# Mutating a nanobody against a histone H5 and adenosine deaminase target

The target was "Histone H5, Double-stranded RNA-specific adenosine deaminase" (Homo sapiens).

Target sequence: GSHMASHPTYSEMIAAAIRAEGEGGGSSRQSIQAYIKSHYKVGHNKKEINRVLYSLLAAGVLKQTKGVPGSWALAK

Starting nanobody, numbered sequentially rather than by an antibody scheme: QVKLQESGGGLVQPGGSLRLSCASSVPNFNDYNFGWYRQAPGKQRELVAGIDDDRQKYYADSVKGRFTISRDDAKNTVFLQMNSLTTEDTAVYYCNADDISLDPEDDYWGQGTQVTVSS

Co-folded model of the target and the binder:
Amino acid sequence: GSHMASHPTYSEMIAAAIRAEGEGGGSSRQSIQAYIKSHYKVGHNKKEINRVLYSLLAAGVLKQTKGVPGSWALAK
Amino acid sequence: QVKLQESGGGLVQPGGSLRLSCASSVPNFNDYNFGWYRQAPGKQRELVAGIDDDRQKYYADSVKGRFTISRDDAKNTVFLQMNSLTTEDTAVYYCNADDISLDPEDDYWGQGTQVTVSS
Repeated sequence: GSHMASHPTYSEMIAAAIRAEGEGGGSSRQSIQAYIKSHYKVGHNKKEINRVLYSLLAAGVLKQTKGVPGSWALAK
Repeated sequence: QVKLQESGGGLVQPGGSLRLSCASSVPNFNDYNFGWYRQAPGKQRELVAGIDDDRQKYYADSVKGRFTISRDDAKNTVFLQMNSLTTEDTAVYYCNADDISLDPEDDYWGQGTQVTVSS
């Protein structure tokens, strides 16, 4: 089997998605998922994307710009 | 219609414990991520603990080792056990249900329960 990843980590892909949308009110989960689906070979991985979003939020790497799920931004 | 109802808040001394409950009537309870958020006066609401539908748990660094989130899917209830409380834990605590299967984001919030840690 292949030992070489066909895509960056989910953390890296999520960061790229947020940066591509630019500064504003944060990115929706939907826009992050669409960006990742269109730019990487990850298929339909909504569950893993959601899991990583919450892990990064808890770690302080992301923030919720409105204090609610659906508004994801890079912390600083 | 759909409700999240928090209970278990109150006044407690530093070092004490409280257990918060969130009774939920969301459709398809098993499909939701649940979270406990808190908001102190003058601060933004912040995630304290989360638990996904596979029971993966997430904690803010400020509460790791002291707080435990859990869910009982048979009883449609989410819990937050809070131990070793300090005054910095004083806030309104909100239960949130986030249906990760929906686009766009569709989430529900409770009314909140006050936790006050004071001598």

Every structure and outcome here was predicted computationally, with nothing measured at the bench.

## 1. D103S

When D103S was put into the binder, predicted affinity fell far below that of the starting design, which remained the reference. Asp103, in CDR3, had rested against target Gln30 and formed a salt bridge with target Lys46. The variant could not be placed reliably, so its contacts were unknown. Serine carries no charge, and losing the attraction to that lysine was a plausible cause.

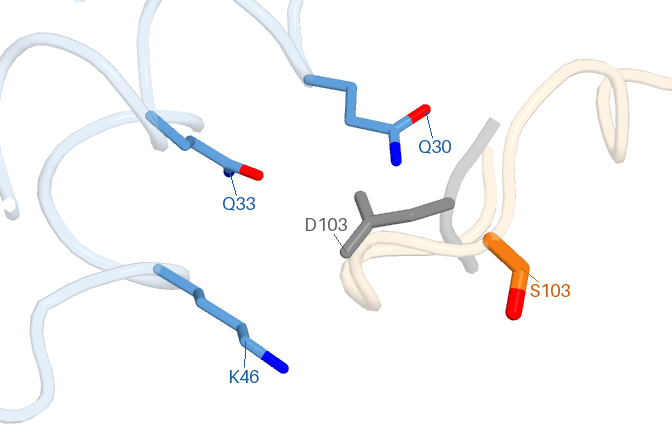
D103S near target Gln30, Gln33 and Lys46, with the old side chain gray, the new one orange and target residues blue. These views use one predicted model apiece and draw its polar contacts as dashes; the text follows the consensus of the predictions, so the two can differ.

## 2. D98L

Once D98L was made, the binder was predicted to grip the target more loosely than the reference did. Asp98, in CDR3, had made a salt bridge with target Arg29 and a hydrogen bond to target Tyr54. A leucine side chain can supply neither, which probably explained the decline. No dependable binding geometry emerged, and the mutation was dropped.

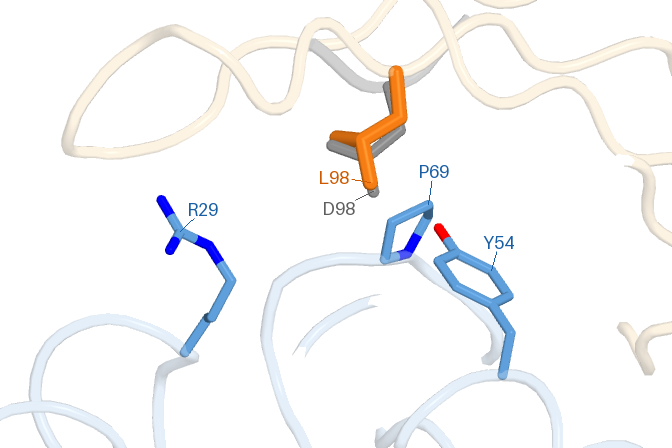
D98L beside target Arg29, Tyr54 and Pro69.

## 3. D98A

With D98A applied, predicted binding went down sharply. The bound arrangement was again uncertain. Since both a small and a bulky nonpolar side chain had done poorly, the missing carboxylate for target Arg29 and Tyr54 seemed a likelier cause than crowding. The binder kept Asp98.

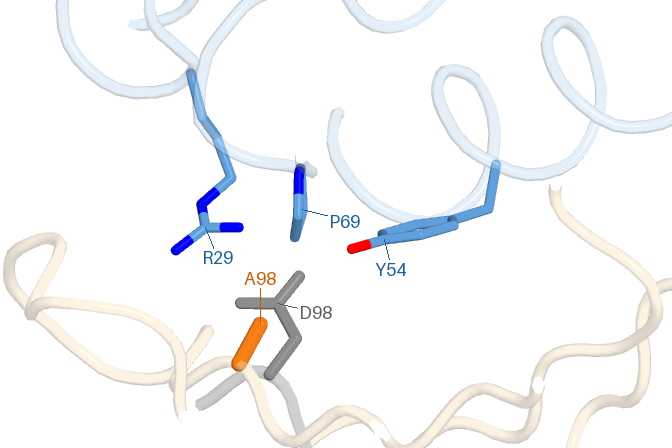
D98A beside target Arg29, Tyr54 and Pro69.

## 4. Q56I/L102G/E105D

The Q56I/L102G/E105D variant showed much poorer predicted binding and was set aside. Of the three binder residues, only Glu105 in CDR3 had steadily engaged the target, lying against its Arg29 in a salt bridge. The shorter aspartate may have reached the arginine less well, and glycine may have loosened CDR3. With no trustworthy model of the complex and three simultaneous mutations, the cause stayed open.

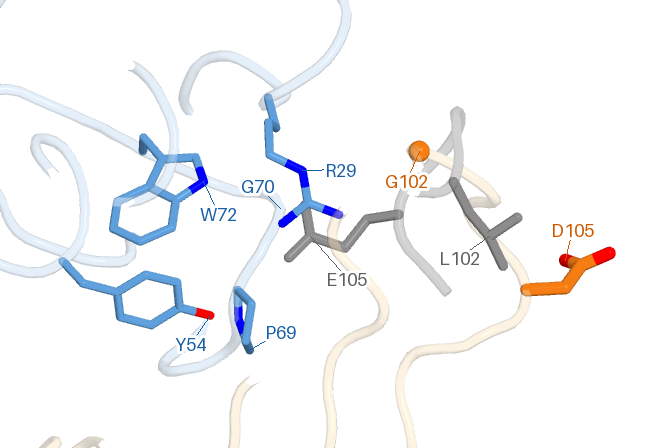
E105D and L102G overlaid on the reference pose, with target Arg29, Tyr54, Pro69, Gly70 and Trp72.

## 5. D52Q/D98W/D103T

When D52Q/D98W/D103T was introduced, predicted affinity fell steeply. Binder Asp52, Asp98 and Asp103 had formed salt bridges with target Arg51, Arg29 and Lys46, respectively, and no reliable placement was found without them. The result fitted the earlier losses at positions 98 and 103 but did not isolate the role of Asp52. The starting design remained the reference.

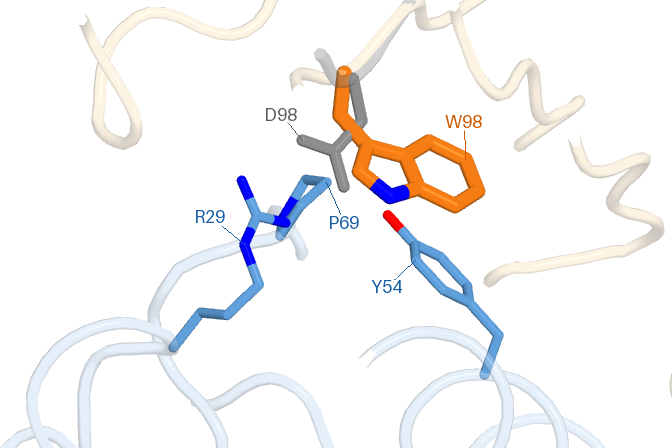
D98W overlaid on the reference pose, with target Arg29, Tyr54 and Pro69.

## 6. D107W

Once D107W was made, the binder was predicted to grip more tightly, and this variant became the reference. Asp107 in CDR3 had only grazed target Pro69, whereas tryptophan lay against target Gln64, Ser71 and Trp72. Its broad ring probably covered surface that aspartate had left unused.

Elsewhere, binder Leu47 gained contact with target Ala58, while binder Trp109 lost contact with target Val68. The salt bridge from binder Asp103 to target Lys46 also disappeared, so that pairing seemed dispensable in this background.

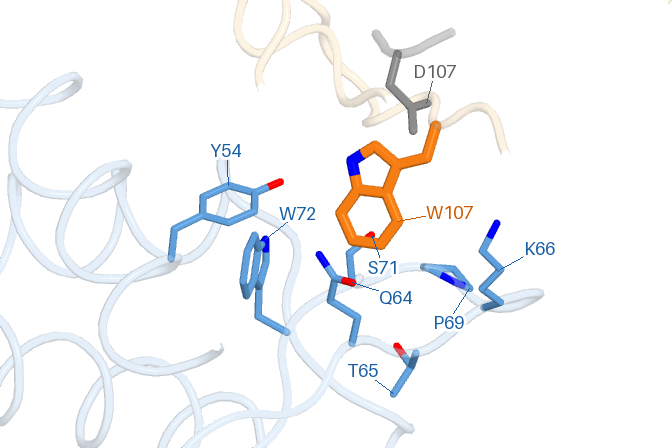
D107W among target residues including Gln64, Pro69, Ser71 and Trp72.

## 7. D52Y

With D52Y applied to the new reference, predicted binding went down. Asp52 in CDR2 had made only marginal contact with target Arg51 in that model. Tyrosine settled against target Tyr54, and the binder shifted: its Gln44 reached target Lys66 and its Tyr58 reached target Leu57. However, binder Leu47 left target Leu57 and Ala58, and binder Asp54 lost its salt bridge to target Lys47. Accommodating the ring apparently cost more than it returned, and Asp52 was retained.

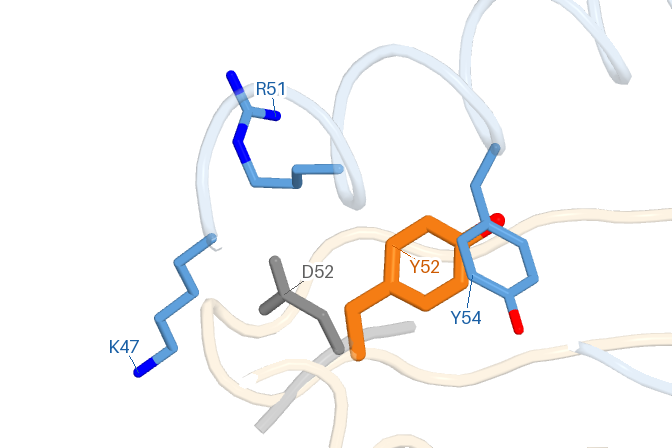
D52Y with target Lys47, Arg51 and Tyr54.

## 8. Y58L

The Y58L variant showed essentially unchanged predicted binding and was not carried forward. Tyr58 in CDR2 had spanned Arg51, Tyr54 and Ser55 on a target helix. Leucine kept only the Tyr54 contact, while binder Asp103 regained its salt bridge with target Lys46. Either nonpolar contact with Tyr54 was enough here, or the recovered bridge offset the smaller footprint.

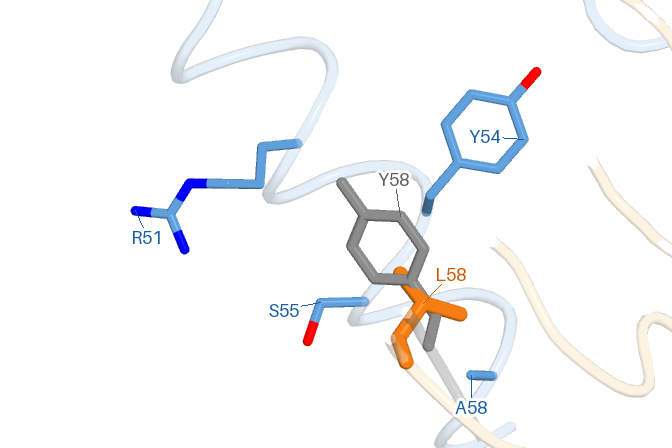
Y58L with target Arg51, Tyr54, Ser55 and Ala58.

## 9. Y58D

When Y58D was put into the binder, predicted affinity fell a long way. No convincing complex was obtained. Aspartate might have seemed a match for nearby target Arg51, but it offers little nonpolar surface and is costly to bury. Taken with the tolerated leucine, this suggested that position 58 needed to cover target Tyr54 more than it needed a negative charge. Tyr58 stayed.

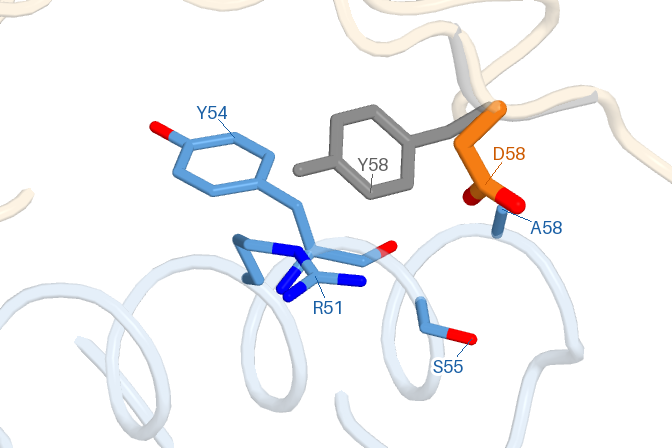
Y58D overlaid on the reference pose, with target Arg51, Tyr54, Ser55 and Ala58.

## 10. N33E

Once N33E was made, the modelled grip was looser than that of the reference. Asn33 in CDR1 had leaned on target Tyr54. Glutamate instead formed a hydrogen bond to target Asn50, and binder Glu105 lost its close packing against target Arg29. The new bond apparently did not repay the lost packing, and the mutation was discarded.

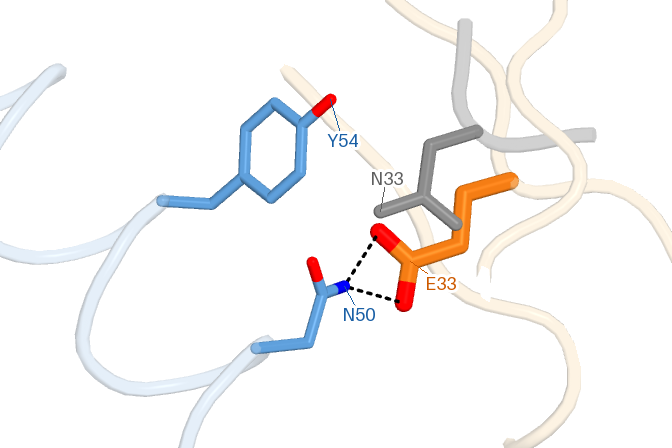
N33E beside target Asn50 and Tyr54.

## 11. N33S/Y58R/D103E

With N33S/Y58R/D103E applied, computed binding went down, leaving the reference in place. Binder Ser33 lacked the earlier contact with target Tyr54. Binder Arg58 still lay against target Tyr54 and Ser55 and added a hydrogen bond to the serine, but no longer met target Arg51. Binder Glu103 only skimmed target Gln30, where aspartate had rested.

Binder Asp54 also exchanged its salt bridge with target Lys47 for contact with target Arg51. Several small losses may have added up, and no single mutation could be blamed.

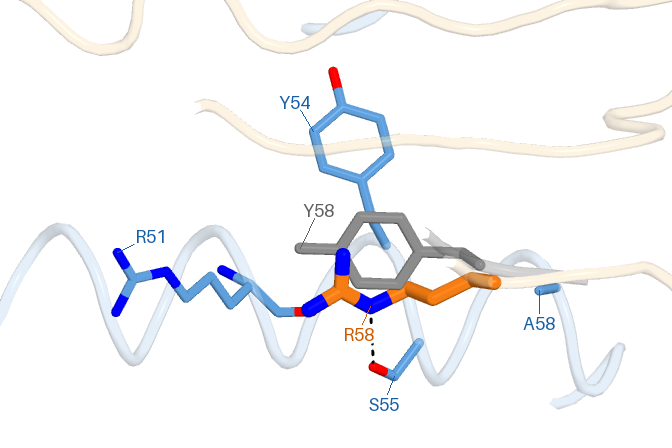
Y58R with target Arg51, Tyr54, Ser55 and Ala58.

## 12. N33F

The N33F variant showed better predicted binding and became the reference, now carrying N33F/D107W. Phenylalanine met target Tyr54 as asparagine had, but an aromatic ring probably made a broader, less polar partner for it. That reading fitted the glutamate and serine variants, both of which had lost the contact. Binder Ile100 also gained a backbone hydrogen bond to target Asn50 while losing contact with target Arg29.

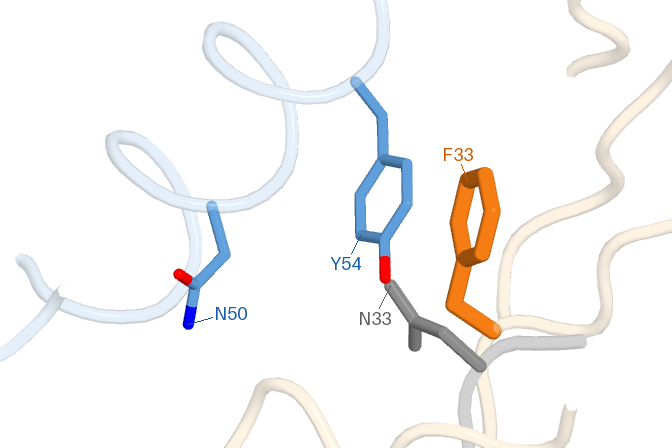
N33F beside target Asn50 and Tyr54.

## 13. I100T

When I100T was introduced, predicted affinity held about level. Ile100 in CDR3 had contacted target Lys47 and Asn50. Threonine gave up Lys47 but preserved both the packing and the backbone hydrogen bond at Asn50. Both side chains branch at the beta carbon, so threonine may have supported a similar loop shape. The reference was unchanged.

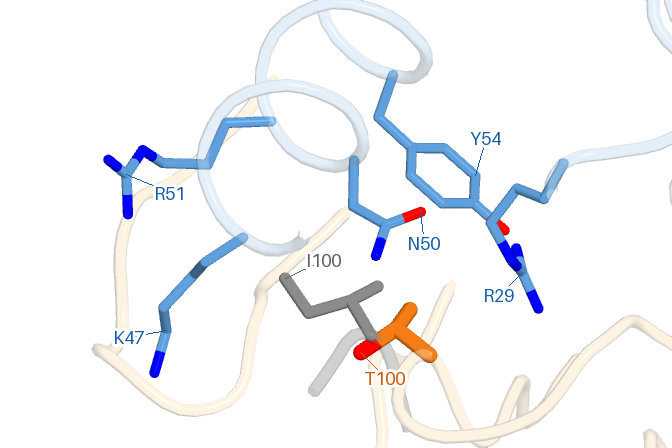
I100T among target residues including Arg29, Lys47 and Asn50.

## 14. I100T/S101D/D103E

Once I100T/S101D/D103E was made, the binder was expected to grip about as tightly as the reference. Binder Thr100 sat against target Arg29 and Asn50, without isoleucine's Lys47 contact or backbone hydrogen bond. Binder Asp101 brushed target Lys46, where serine had lacked a steady partner, and binder Glu103 lost a faint contact with target Gln30. Extra negative charge seemed to offer little without a firm pairing, and the variant was not adopted.

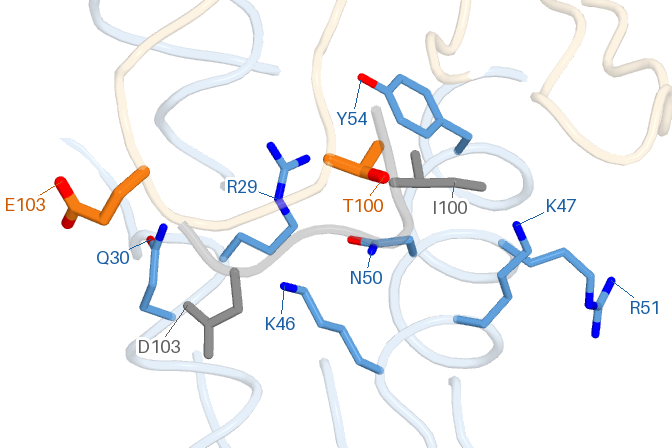
I100T and D103E among target residues including Arg29, Gln30, Lys46 and Asn50.

## 15. D52Y/Y59S/N96R

With D52Y/Y59S/N96R applied, predicted binding went down markedly, and the reference stood. Binder Asp52 had formed a salt bridge with target Arg51 in this reference, but tyrosine only grazed that residue. In CDR2, Y59S removed a light contact with target Ala58. In CDR3, N96R traded a marginal contact with target Pro69 for one with target Tyr54.

The binder shifted, bringing its Phe33, Arg45 and Glu46 to target Leu57, Gly67 and Lys66, respectively. Binder Tyr37 lost its packing against target Gln64, binder Leu47 left target Ala58, and binder Asp53 lost its salt bridge to target Lys47. D52Y alone had also moved the binder, but its share of this larger decline was unresolved.

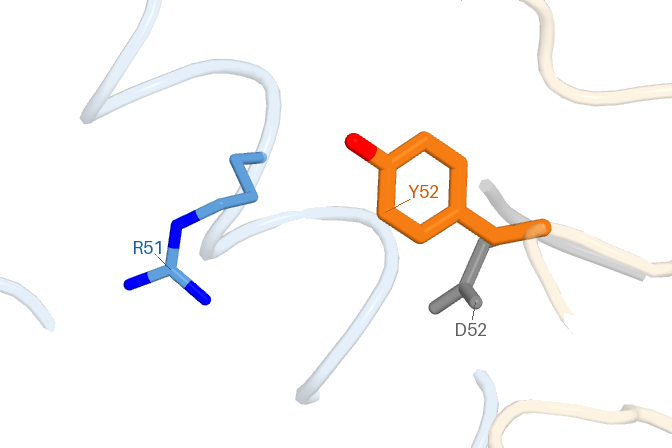
D52Y beside target Arg51, with the reference binder overlaid on the variant's pose.

## 16. Q56R/Y59V/I100T

The Q56R/Y59V/I100T variant showed better predicted binding and became the reference. Gln56 in CDR2 had lacked a steady partner, whereas arginine lay against target Arg51, bringing two positive charges close. Binder Val59 remained at the fringe of target Ala58, as tyrosine had. Binder Thr100 kept contact with target Asn50 but lost the backbone hydrogen bond and the contact with target Lys47.

Arginines can stack despite their charge, and nearby binder aspartates may have eased the repulsion. Still, the contacts did not clearly explain the gain. I100T had been neutral alone, and neither of the other mutations was tested separately.

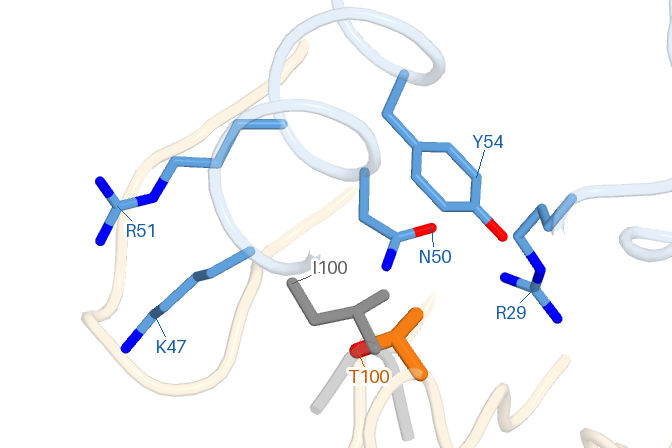
I100T with target Arg29, Lys47, Asn50, Arg51 and Tyr54.

## The final design and what the predictions favored

The best design carried N33F/Q56R/Y59V/I100T/D107W. It was predicted to bind far better than the start, with a confidently modelled interface.

Final sequence: QVKLQESGGGLVQPGGSLRLSCASSVPNFNDYFFGWYRQAPGKQRELVAGIDDDRRKYVADSVKGRFTISRDDAKNTVFLQMNSLTTEDTAVYYCNADDTSLDPEDWYWGQGTQVTVSS

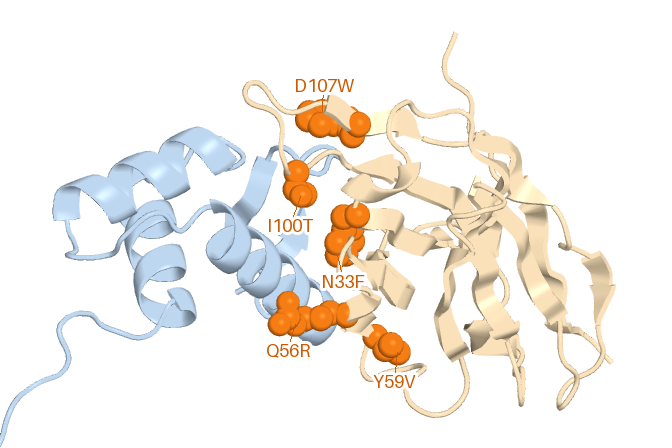
The whole final complex, with the target pale blue, the binder pale orange and side chains that differ from the start as orange spheres.

The predictions favored acidic side chains paired directly with the target's basic residues. Binder Asp98 and Glu105 held target Arg29, binder Asp53 and Asp54 engaged target Lys47, and Asp54 also reached target Arg51. Binder Asp103 mattered in the starting design, although its salt bridge was absent from the final model.

They also favored aromatic or nonpolar cover for target Tyr54, with phenylalanine at binder position 33 and tyrosine or leucine at 58. Tryptophan suited position 107 and finally lay along the target's Val68, Pro69 and Gly70 loop, although its partners varied between models. Framework Tyr37 and Leu47, never mutated, met target Gln64 and the Leu57 and Ala58 patch, respectively. Position 100 accepted isoleucine or threonine, while binder Arg56 and Val59 were supported only in combination.

The predictions disfavored nonpolar replacements for Asp98, acidic side chains at binder positions 33 and 58, and tyrosine at 52. Even on this basic surface, the positions flanking target Tyr54 appeared better served by packing than by added negative charge.